Tuning a nanobody against a WbuC cupin protein

The surface this nanobody covers is built mostly from strands and loops. It carries a cluster of arginines and lysines, a strand with two asparagines, and a scattering of prolines, aromatic rings and acids. It belongs to a WbuC cupin domain-containing protein, a cupin fold metalloprotein from unclassified Spirochaetota.

The target sequence, which may be one domain of the protein: MDDYQIISFRTINDLISSAKRSPRLRRNLNLHEPEDVIQRFLNAMTPGTYVRPHRHMNPPTAETFIVLRGRVAVVFFDDFGNITGYQDLGEKCEGKGIDLKPEIWHSVICLKDAVLFEVKQGPYRPETAKEFAEWAPPEDDVKVKDYLRYVIEKIGG

The starting nanobody, 125 residues long: QVQLVESGGGSVQAGGSLRLSCVASGDTFDIKLMGWFRQAPGKEREGVAALITSNGKAYYADSVKGRFTVSLDNAKNTVYLQMNSLKPEDTALYYCAATEDDRLSNLFGGEVDYWGQGTQVTVSA

Structure prediction before any mutation:
Amino acid sequence: MDDYQIISFRTINDLISSAKRSPRLRRNLNLHEPEDVIQRFLNAMTPGTYVRPHRHMNPPTAETFIVLRGRVAVVFFDDFGNITGYQDLGEKCEGKGIDLKPEIWHSVICLKDAVLFEVKQGPYRPETAKEFAEWAPPEDDVKVKDYLRYVIEKIGG
Amino acid sequence: QVQLVESGGGSVQAGGSLRLSCVASGDTFDIKLMGWFRQAPGKEREGVAALITSNGKAYYADSVKGRFTVSLDNAKNTVYLQMNSLKPEDTALYYCAATEDDRLSNLFGGEVDYWGQGTQVTVSA
């Protein structure tokens, strides 16, 4: 076992390729073990992927991510599902990453094939689930395509 | 690309046992996580149990911990759910799930690549 691993252009390129083949159009790569107290992972996304609006309250968990490749928009919502703002991050954007407090309803829209580096509190436990927004369709719902289009239109896409 | 077929569902009285099977076929080489979900009428699908395919380490929802056991037979590309001490609230349509994603929270959140059609489990009082 090596003492370190490199997050290389090959790592990033291979993960994007895997995300494109995924039925969900995204793919995670852990840099940690489930027992580690600090979760670190890469998240590759391609346009069309649907991240259901959610927040991290069980337990309250802060989340930070940096865009290593491509471009995404983080979209914010109030408790009723109204879009309250968004931040474009990555290539050709002023912002390159974001630090989110736990109670913030958000989603991530992929604008250009992207890889995010994400950090969250660990260790992993099944009861520490994302709290999904009831006003947004579940991932496999027939309404997802129309909902995703609506969100993209609201953020100027 | 990957097909999942569940079997072993049925009706049983409270306190009974059932064993569900899920056979994976197709391009299964890259599957990193497999698991079981259930959906009771009028509720969203919820994660029940999952395992890491490379080492067999298993994780369980609190509601089934100690009663259910998930296991994998790599030679047969089959994941099992042994359900003991069944309760009426375990009644649901049970789905097998698999993903090439390696993040357990994604799996338990229902962010998976492949779903089976489901097998019904009914537990009578």
């Amino acid at each position: 076992m090596d003492d370190y691993q490199i997050i290389s252009f090959r790592t990033i390129n291979d993960l994007i390729s895997s995300a494109k083949r995924s039925p969900r159009l995204r793919r995670n790569l852990n840099l940690h073990e489930p027992e580690d107290v600090i979760q670190r992972f890469l998240n590759a996304m391609t346009p069309g992927t649907y991240v259901r609006p959610h927040r991290h309250m069980n337990p309250p968990t802060a989340e930070t991510f940096i865009v290593l490749r491509g471009r995404v928009a983080v979209v914010f919502f109030d408790d009723f599902g109204n879009i309250t703002g968004y931040q474009d991050l990555g290539e050709k954007c002023e912002g390159k990453g974001i630090d989110l407090k736990p109670e913030i309803w958000h989603s991530v829209i992929c604008l250009k094939d992207a890889v995010l580096f994400e950090v969250k509190q660990g260790p992993y436990r099944p009861e520490t689930a994302k709290e999904f927004a009831e006003w947004a369709p579940p991932e496999d719902d027939v309404k997802v395509k129309d909902y995703l289009r609506y969100v993209i239109e609201k953020i100027g896409g | 690309q990957v097909q999942l077929v569940e079997s072993g569902g049925g009706s049983v009285q409270a306190g009974g046992s059932l064993r569900l099977s899920c056979v994976a076929s197709g391009d299964t080489f890259d599957i990193k996580l497999m698991g079981w979900f259930r959906q009771a009428p009028g509720k969203e699908r919820e994660g029940v149990a999952a395992l890491i395919t490379s080492n067999g380490k298993a994780y369980y929802a609190d509601s089934v911990k100690g009663r259910f056991t998930v296991s994998l037979d790599n030679a047969k590309n089959t994941v099992y759910l042994q359900m003991n001490s069944l309760k009426p609230e375990d009644t649901a349509l049970y789905y097998c799930a698999a993903t090439e994603d390696d993040r357990l929270s994604n799996l338990f959140g229902g962010e998976v690549d492949y779903w089976g059609q489901g097998t019904q489990v009914t537990v009578s009082a």

All structures and binding outcomes here are computed, not measured in a laboratory. Numbering runs sequentially along each chain, with no antibody scheme.

At the start, the binder's CDR3 loop makes most of the contacts, facing the target from S22 to P34 and around Y124. Each design changes the incumbent, meaning the best design so far, and only improvements carry forward.

Q: Would D101S make the binder better?

A: Probably not; it looks far worse in the prediction. D101, in CDR3, forms a salt bridge with target R24 and a hydrogen bond to the backbone of target N28. Serine is shorter and uncharged, so it plausibly cannot do both jobs, though the variant has no reliable pose to inspect. The starting design remains the incumbent.

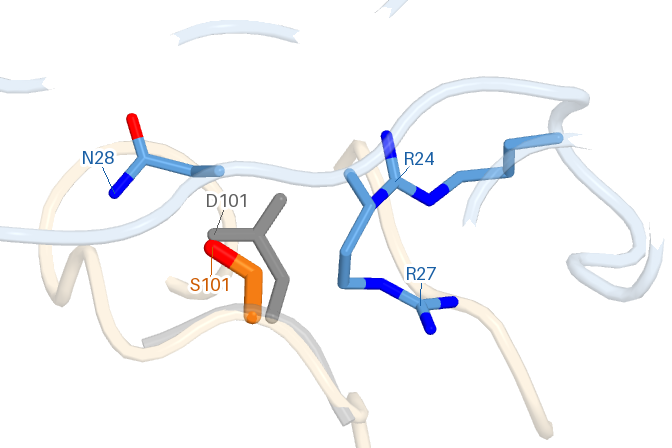
D101S, laid onto the earlier design's pose, with the old side chain gray, the new one orange and target R24, R27 and N28 blue. In every panel, a dashed line is a polar contact in that particular model; a bond that most other predictions lack is treated as absent in the text.

Q: With E100G+R103L, does the binder become less sticky toward the target?

A: No, it is predicted to become stickier. In CDR3, R103 lies against target N28 and F41 but holds its positive charge near target K120 and K130. Leucine keeps the packing, removes the charge and gains a backbone hydrogen bond to N28. G100 gives up a salt bridge to target R27, which binder D101 picks up. Less repulsion is a reasonable explanation, but neither change is tested alone. Both enter the new incumbent.

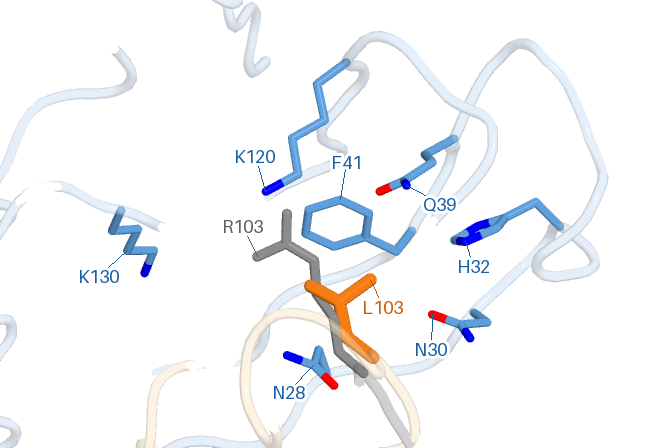
R103L among target N28, F41, K120, K130 and their neighbors.

Q: Hypothetically, would D113Q make this binder worse at binding the target or better?

A: Far worse, by the prediction. D113, late in CDR3, pairs with target R24 and R27, hydrogen bonds to S22 and rests against P23. Glutamine can hydrogen bond but offers the arginines no opposite charge, which may be why the variant cannot be placed with confidence. D113 stays.

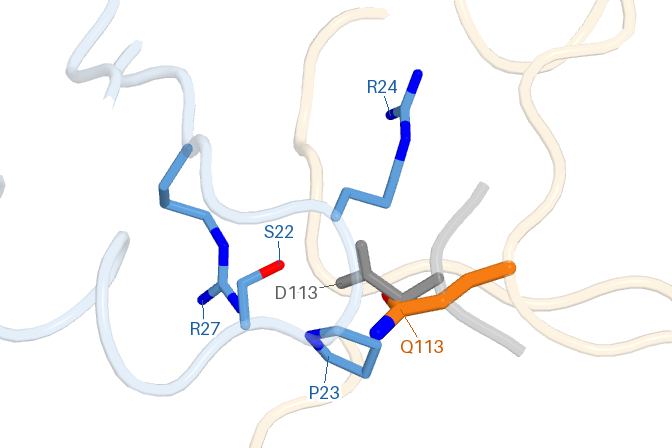
D113Q beside target S22, P23, R24 and R27.

Q: Should D30N go into the affinity-maturation round?

A: It is optional; predicted binding seems unaffected. D30, in CDR1, forms a salt bridge with R21 on a target helix, while asparagine makes no lasting contact. That bridge appears to add little, and the incumbent stands.

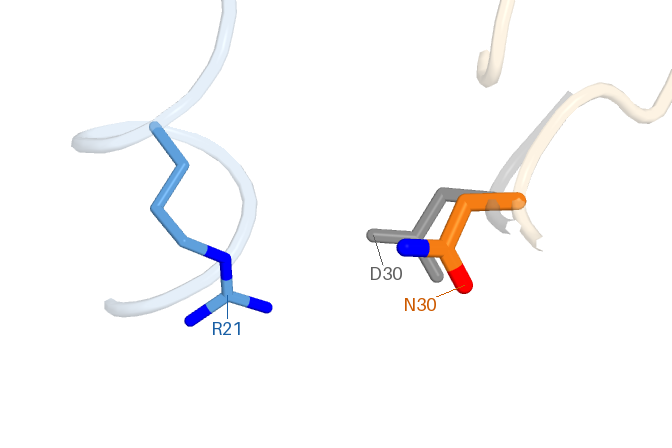
D30N near target R21.

Q: What is the verdict on D101G: tighter, looser or the same binding?

A: Looser, as modelled. Binder D101 now bridges both target R24 and R27 and still bonds to the N28 backbone. Glycine, with no side chain, only grazes R27 and N28, and binder L103 loses its backbone hydrogen bond to N28. The missing carboxylate is the likely cost, and D101 stays.

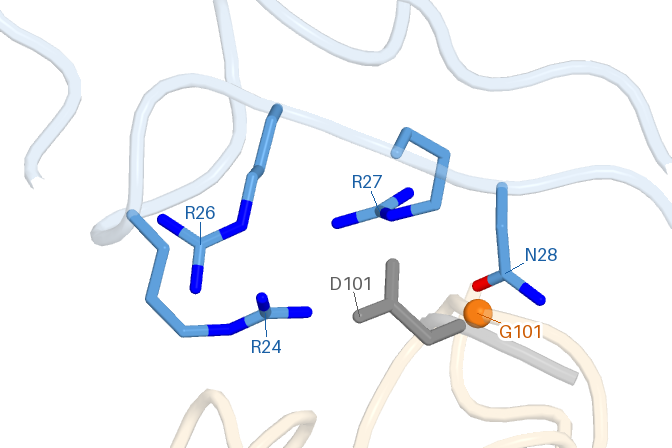
D101G with target R24, R26, R27 and N28.

Q: Is E111S an upgrade over the incumbent for binding?

A: No, it is predicted to be a sideways move. E111, in CDR3, forms salt bridges with target R24, R26 and K130 and leans on F132, but also sits near the target's negative E139. Serine replaces these contacts with hydrogen bonds to R26 and E139. Lost attraction and relieved repulsion may roughly cancel. The change is not kept.

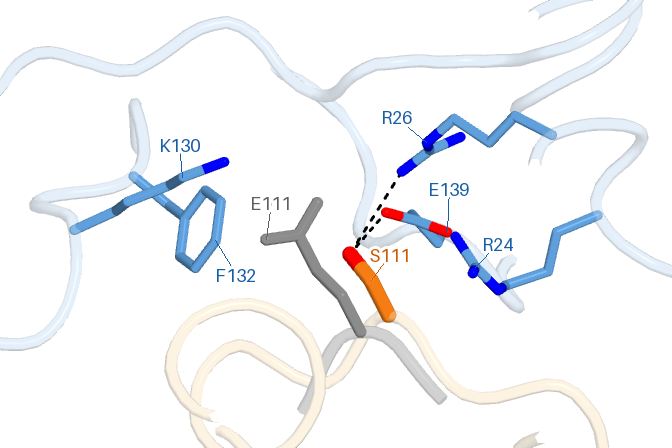
E111S with target R24, R26, K130, F132 and E139.

Q: Would E111I make the binder better?

A: Probably not; computed binding looks unchanged. Isoleucine gives up the salt bridges and instead lies against target R24, F132 and E139. With both a small polar residue and a hydrophobic one tolerated, this position seems not to depend on its charge. The incumbent keeps E111.

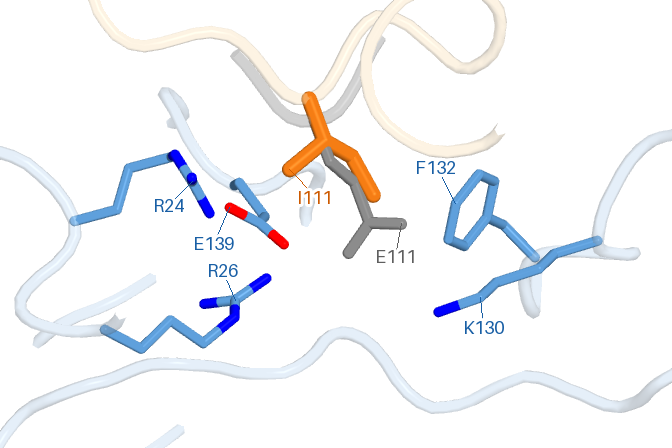
E111I with target R24, R26, K130, F132 and E139.

Q: With D101S, now on the E100G+R103L background, does the binder become less sticky?

A: Yes, it is predicted to be less sticky. Serine manages a hydrogen bond to target N28 but loses the salt bridges to R24 and R27. The backbones of binder D102 and L103 also let go of N28, while binder N106 gains a bond to it. A loss on both backgrounds suggests that a hydroxyl cannot stand in for this acid. D101 stays.

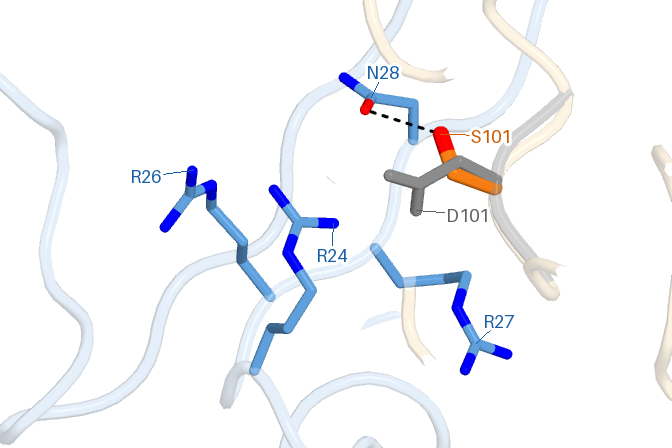
D101S beside target R24, R26, R27 and N28.

Q: Would E111Q+Y114L make this binder worse at binding or better?

A: Worse, in the prediction. Q111 trades the salt bridges for hydrogen bonds to target K130 and E139 and still touches F132. At the end of CDR3, Y114 rests on target P23, a contact leucine does not hold. Aromatic rings stack well on proline, and other neutral residues are tolerated at 111, so Y114L is the likelier cause, though it is not isolated. Neither change is kept.

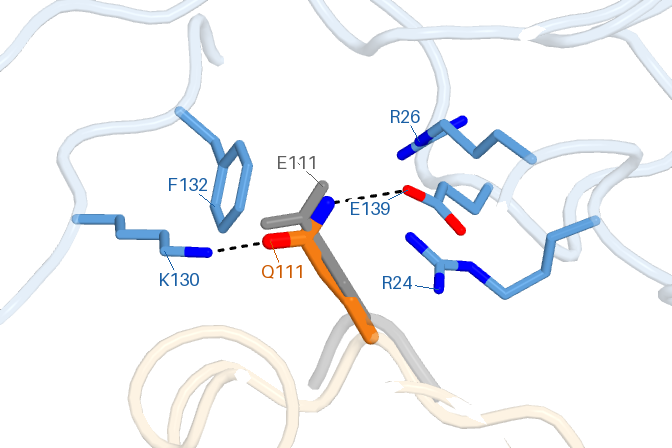
E111Q with target R24, R26, K130, F132 and E139.

Q: Should D102V go into the affinity-maturation round?

A: No; it seems to undermine predicted binding. Binder D102 runs along the target strand from N28 to N30, bonding through its own backbone and also to the backbone of N30. Valine still lies along the strand, but its side chain cannot hydrogen bond. Next door, binder D101 loses its hold on target R27, so the branched side chain may also shift the loop. The incumbent stands.

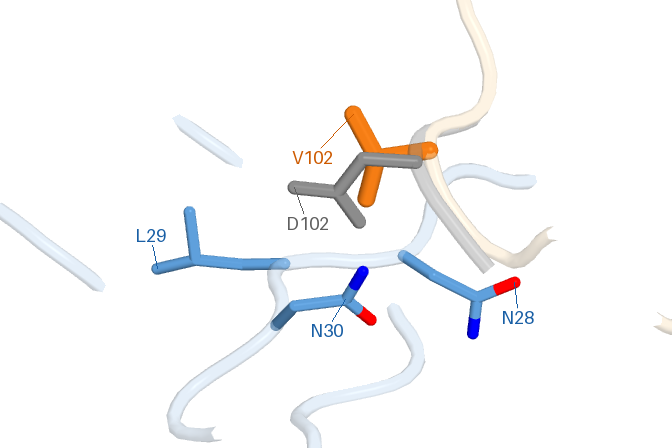
D102V along target N28, L29 and N30.

Q: What is the verdict on D30Q: tighter, looser or the same?

A: The same, as computed. Like asparagine, glutamine drops the salt bridge to target R21 and finds no stable replacement. This supports the idea that the CDR1 contact is dispensable. With nothing gained, D30 remains.

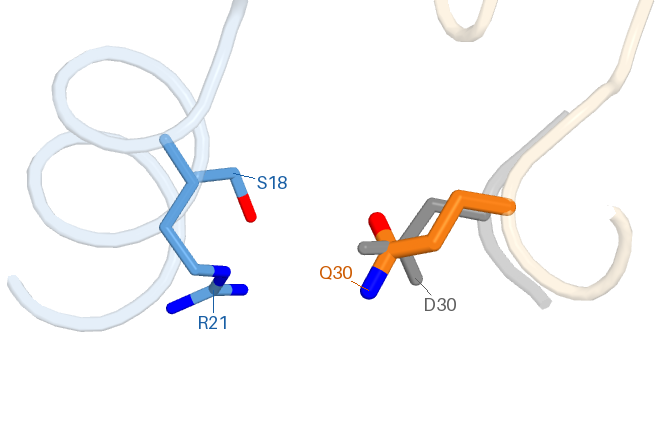
D30Q near target S18 and R21.

Q: Is Y59L+D113I an upgrade over the incumbent?

A: No, it is a large predicted downgrade. Y59, in CDR2, sits against target P34 and Y124 and hydrogen bonds to E35, while binder D113 pairs with target R24 and R27. Neither replacement can make those polar contacts, and no trustworthy pose emerges. Given D113Q, losing the acid could be enough, which leaves the effect of Y59L unknown. Both are discarded.

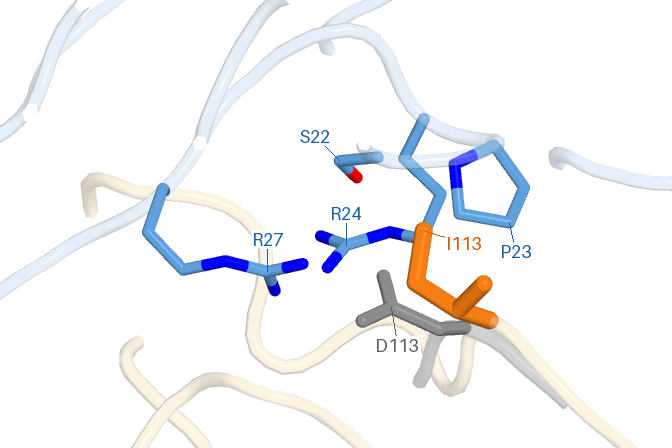
D113I, laid onto the earlier design's pose, with target S22, P23, R24 and R27.

Q: Would D102E make the binder better?

A: Probably, yes; predicted binding improves. Glutamate makes the same contacts as aspartate with target N28, L29 and N30, including the bond to the N30 backbone that valine lacks. Its extra length may allow a more comfortable geometry, but the contacts alone do not explain the gain. D102E joins E100G+R103L in the incumbent.

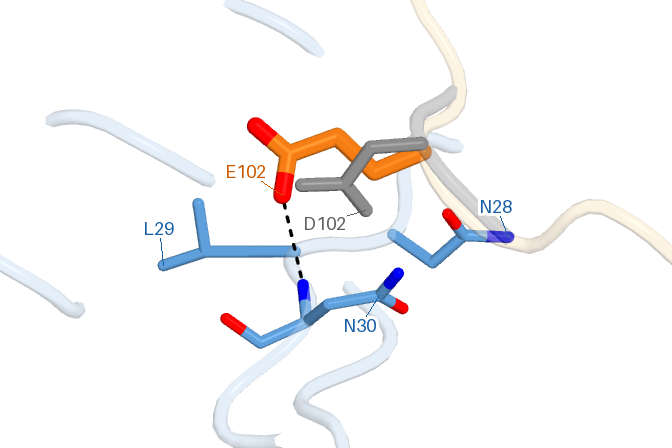
D102E along target N28, L29 and N30.

Q: With K57A, does the binder become less sticky toward the target?

A: No, it is expected to be about equally sticky. K57, in CDR2, forms a salt bridge with E35 on a target loop, and alanine loses the contact. Charge pairs often bring little net benefit when water can satisfy both partners, which may be the case here. K57 stays.

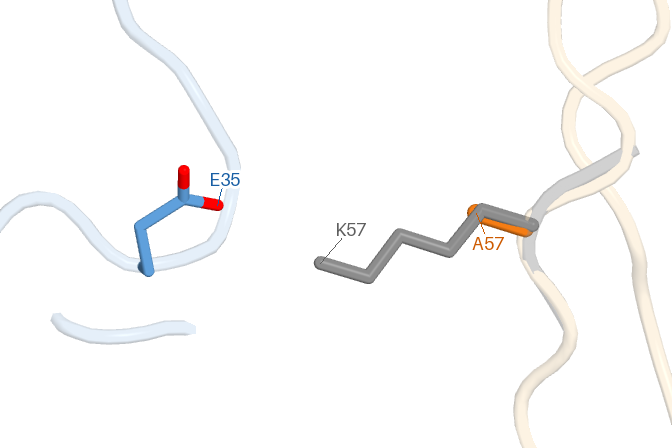
K57A near target E35.

Q: Hypothetically, would F108M make binding worse or better?

A: Better, according to the prediction. F108, in CDR3, rests on target P126, whereas methionine only brushes Y124 and P126. Elsewhere, binder Y59 gains a hydrogen bond to target E35. A flexible side chain might let nearby residues settle, but its own lighter contacts do not account for the improvement. F108M enters the incumbent.

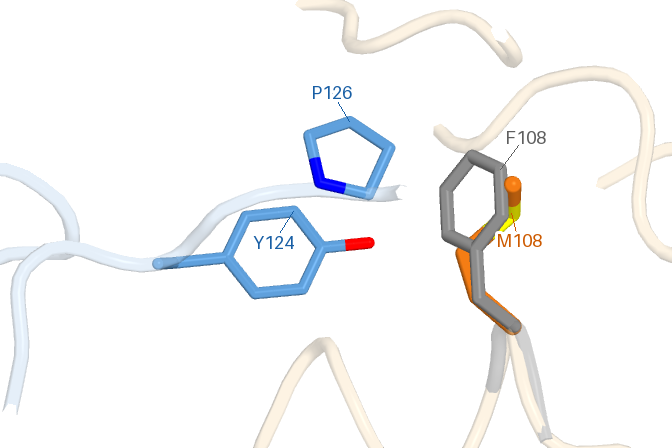
F108M beside target Y124 and P126.

Q: Should V112E go into the affinity-maturation round?

A: No; it seems to weaken modelled binding. At this CDR3 position, valine and glutamate both just skim target R24, so the new acid earns no salt bridge. Binder E111 also loses its backbone hydrogen bond to R24. Another negative charge between E111 and D113 may unsettle the loop. V112 stays.

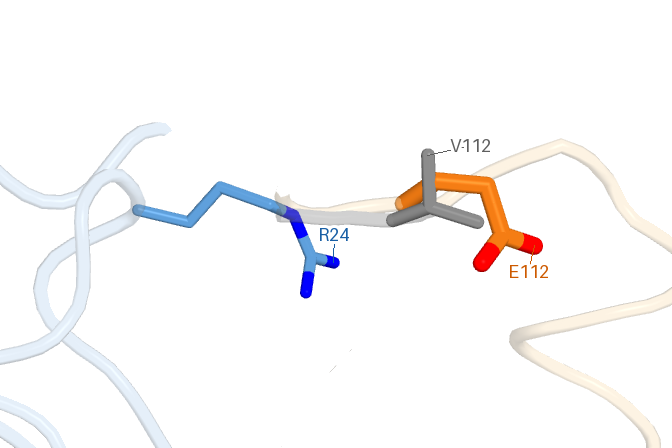
V112E near target R24.

Q: What is the verdict on S105V+E111D: tighter, looser or the same?

A: Much looser, as predicted. The shorter D111 still reaches target R24 but loses R26, K130 and F132. Binder S105 lies against target Y124, while V105 makes a backbone hydrogen bond to it instead. Binder Y59 loses target E35 and Y124, and binder E102 loses its bond to the target N30 backbone. Because position 111 tolerates serine and isoleucine, the valine or the combination may be responsible, but this design cannot separate them. Neither is kept.

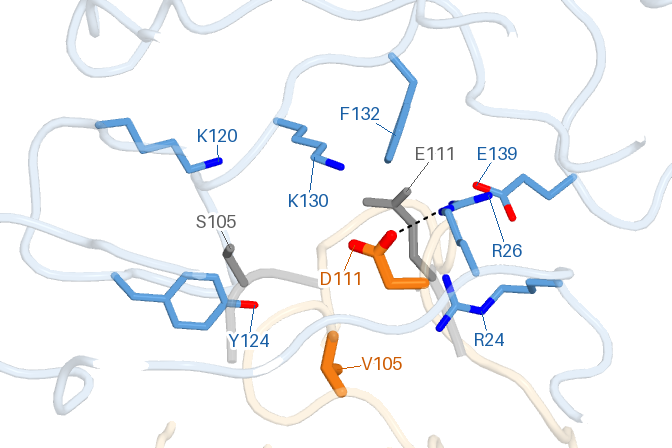
S105V+E111D with target R24, R26, Y124, K130, F132 and their neighbors.

Q: Is L104W an upgrade over the incumbent?

A: No, it is a steep downgrade in predicted binding. L104, in CDR3, nestles against target P34 and Y124. Tryptophan touches the same pair, but binder Y59 loses its contact with Y124 as binder M108 gains one. The large ring may crowd a shared space, although these modest shifts do not fully explain so large a drop. L104 stays.

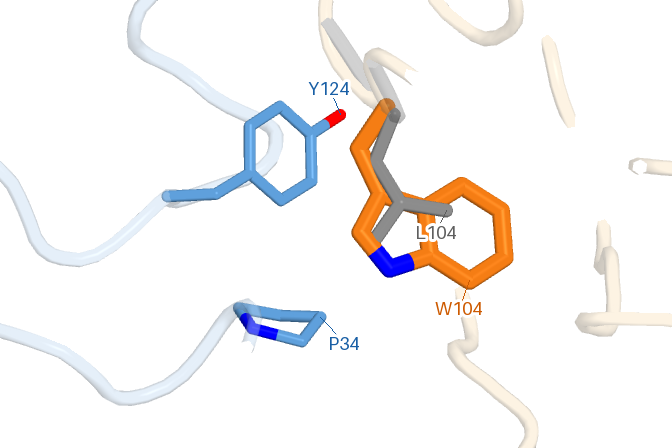
L104W against target P34 and Y124.

The best design overall carries E100G+D102E+R103L+F108M. It is predicted to bind far better than the start, with a confidently modelled interface.

Its sequence: QVQLVESGGGSVQAGGSLRLSCVASGDTFDIKLMGWFRQAPGKEREGVAALITSNGKAYYADSVKGRFTVSLDNAKNTVYLQMNSLKPEDTALYYCAATGDELLSNLMGGEVDYWGQGTQVTVSA

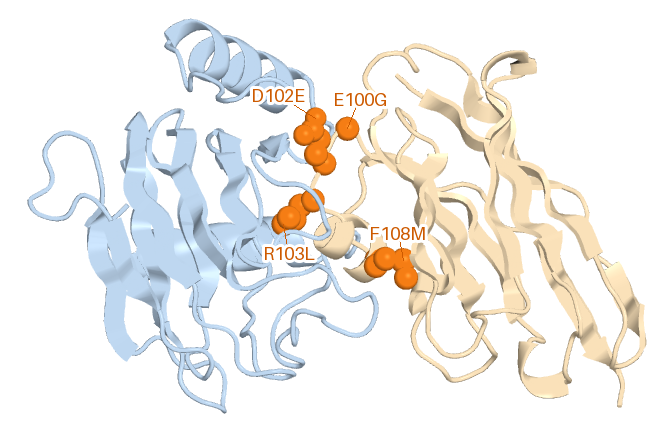
The final complex, with the target pale blue, the binder pale orange and the side chains that differ from the start as orange spheres.

So what does this target want? The predictions favor a CDR3 that puts acids in specific places. Aspartates at binder positions 101 and 113 face the patch around target R24 and R27, and every design that replaces either fares worse. Position 102 follows the target strand from N28 to N30, where glutamate beats aspartate and valine falls behind both.

Around those acids, the predictions favor moderate hydrophobic side chains: leucine at 103 against target F41, tested only together with glycine at 100, leucine at 104 against target P34 and Y124, and methionine at 108. Binder Y59, S105 and Y114 are sensible to keep, though the evidence for each comes from paired changes.

The salt bridges from binder positions 30, 57 and 111 can each be given up with little predicted effect, so a visible charge pair need not be an important one. The predictions argue against neutralizing 101 or 113, putting valine at 102, enlarging 104 to tryptophan, or adding an acid at 112 merely because a target arginine is nearby.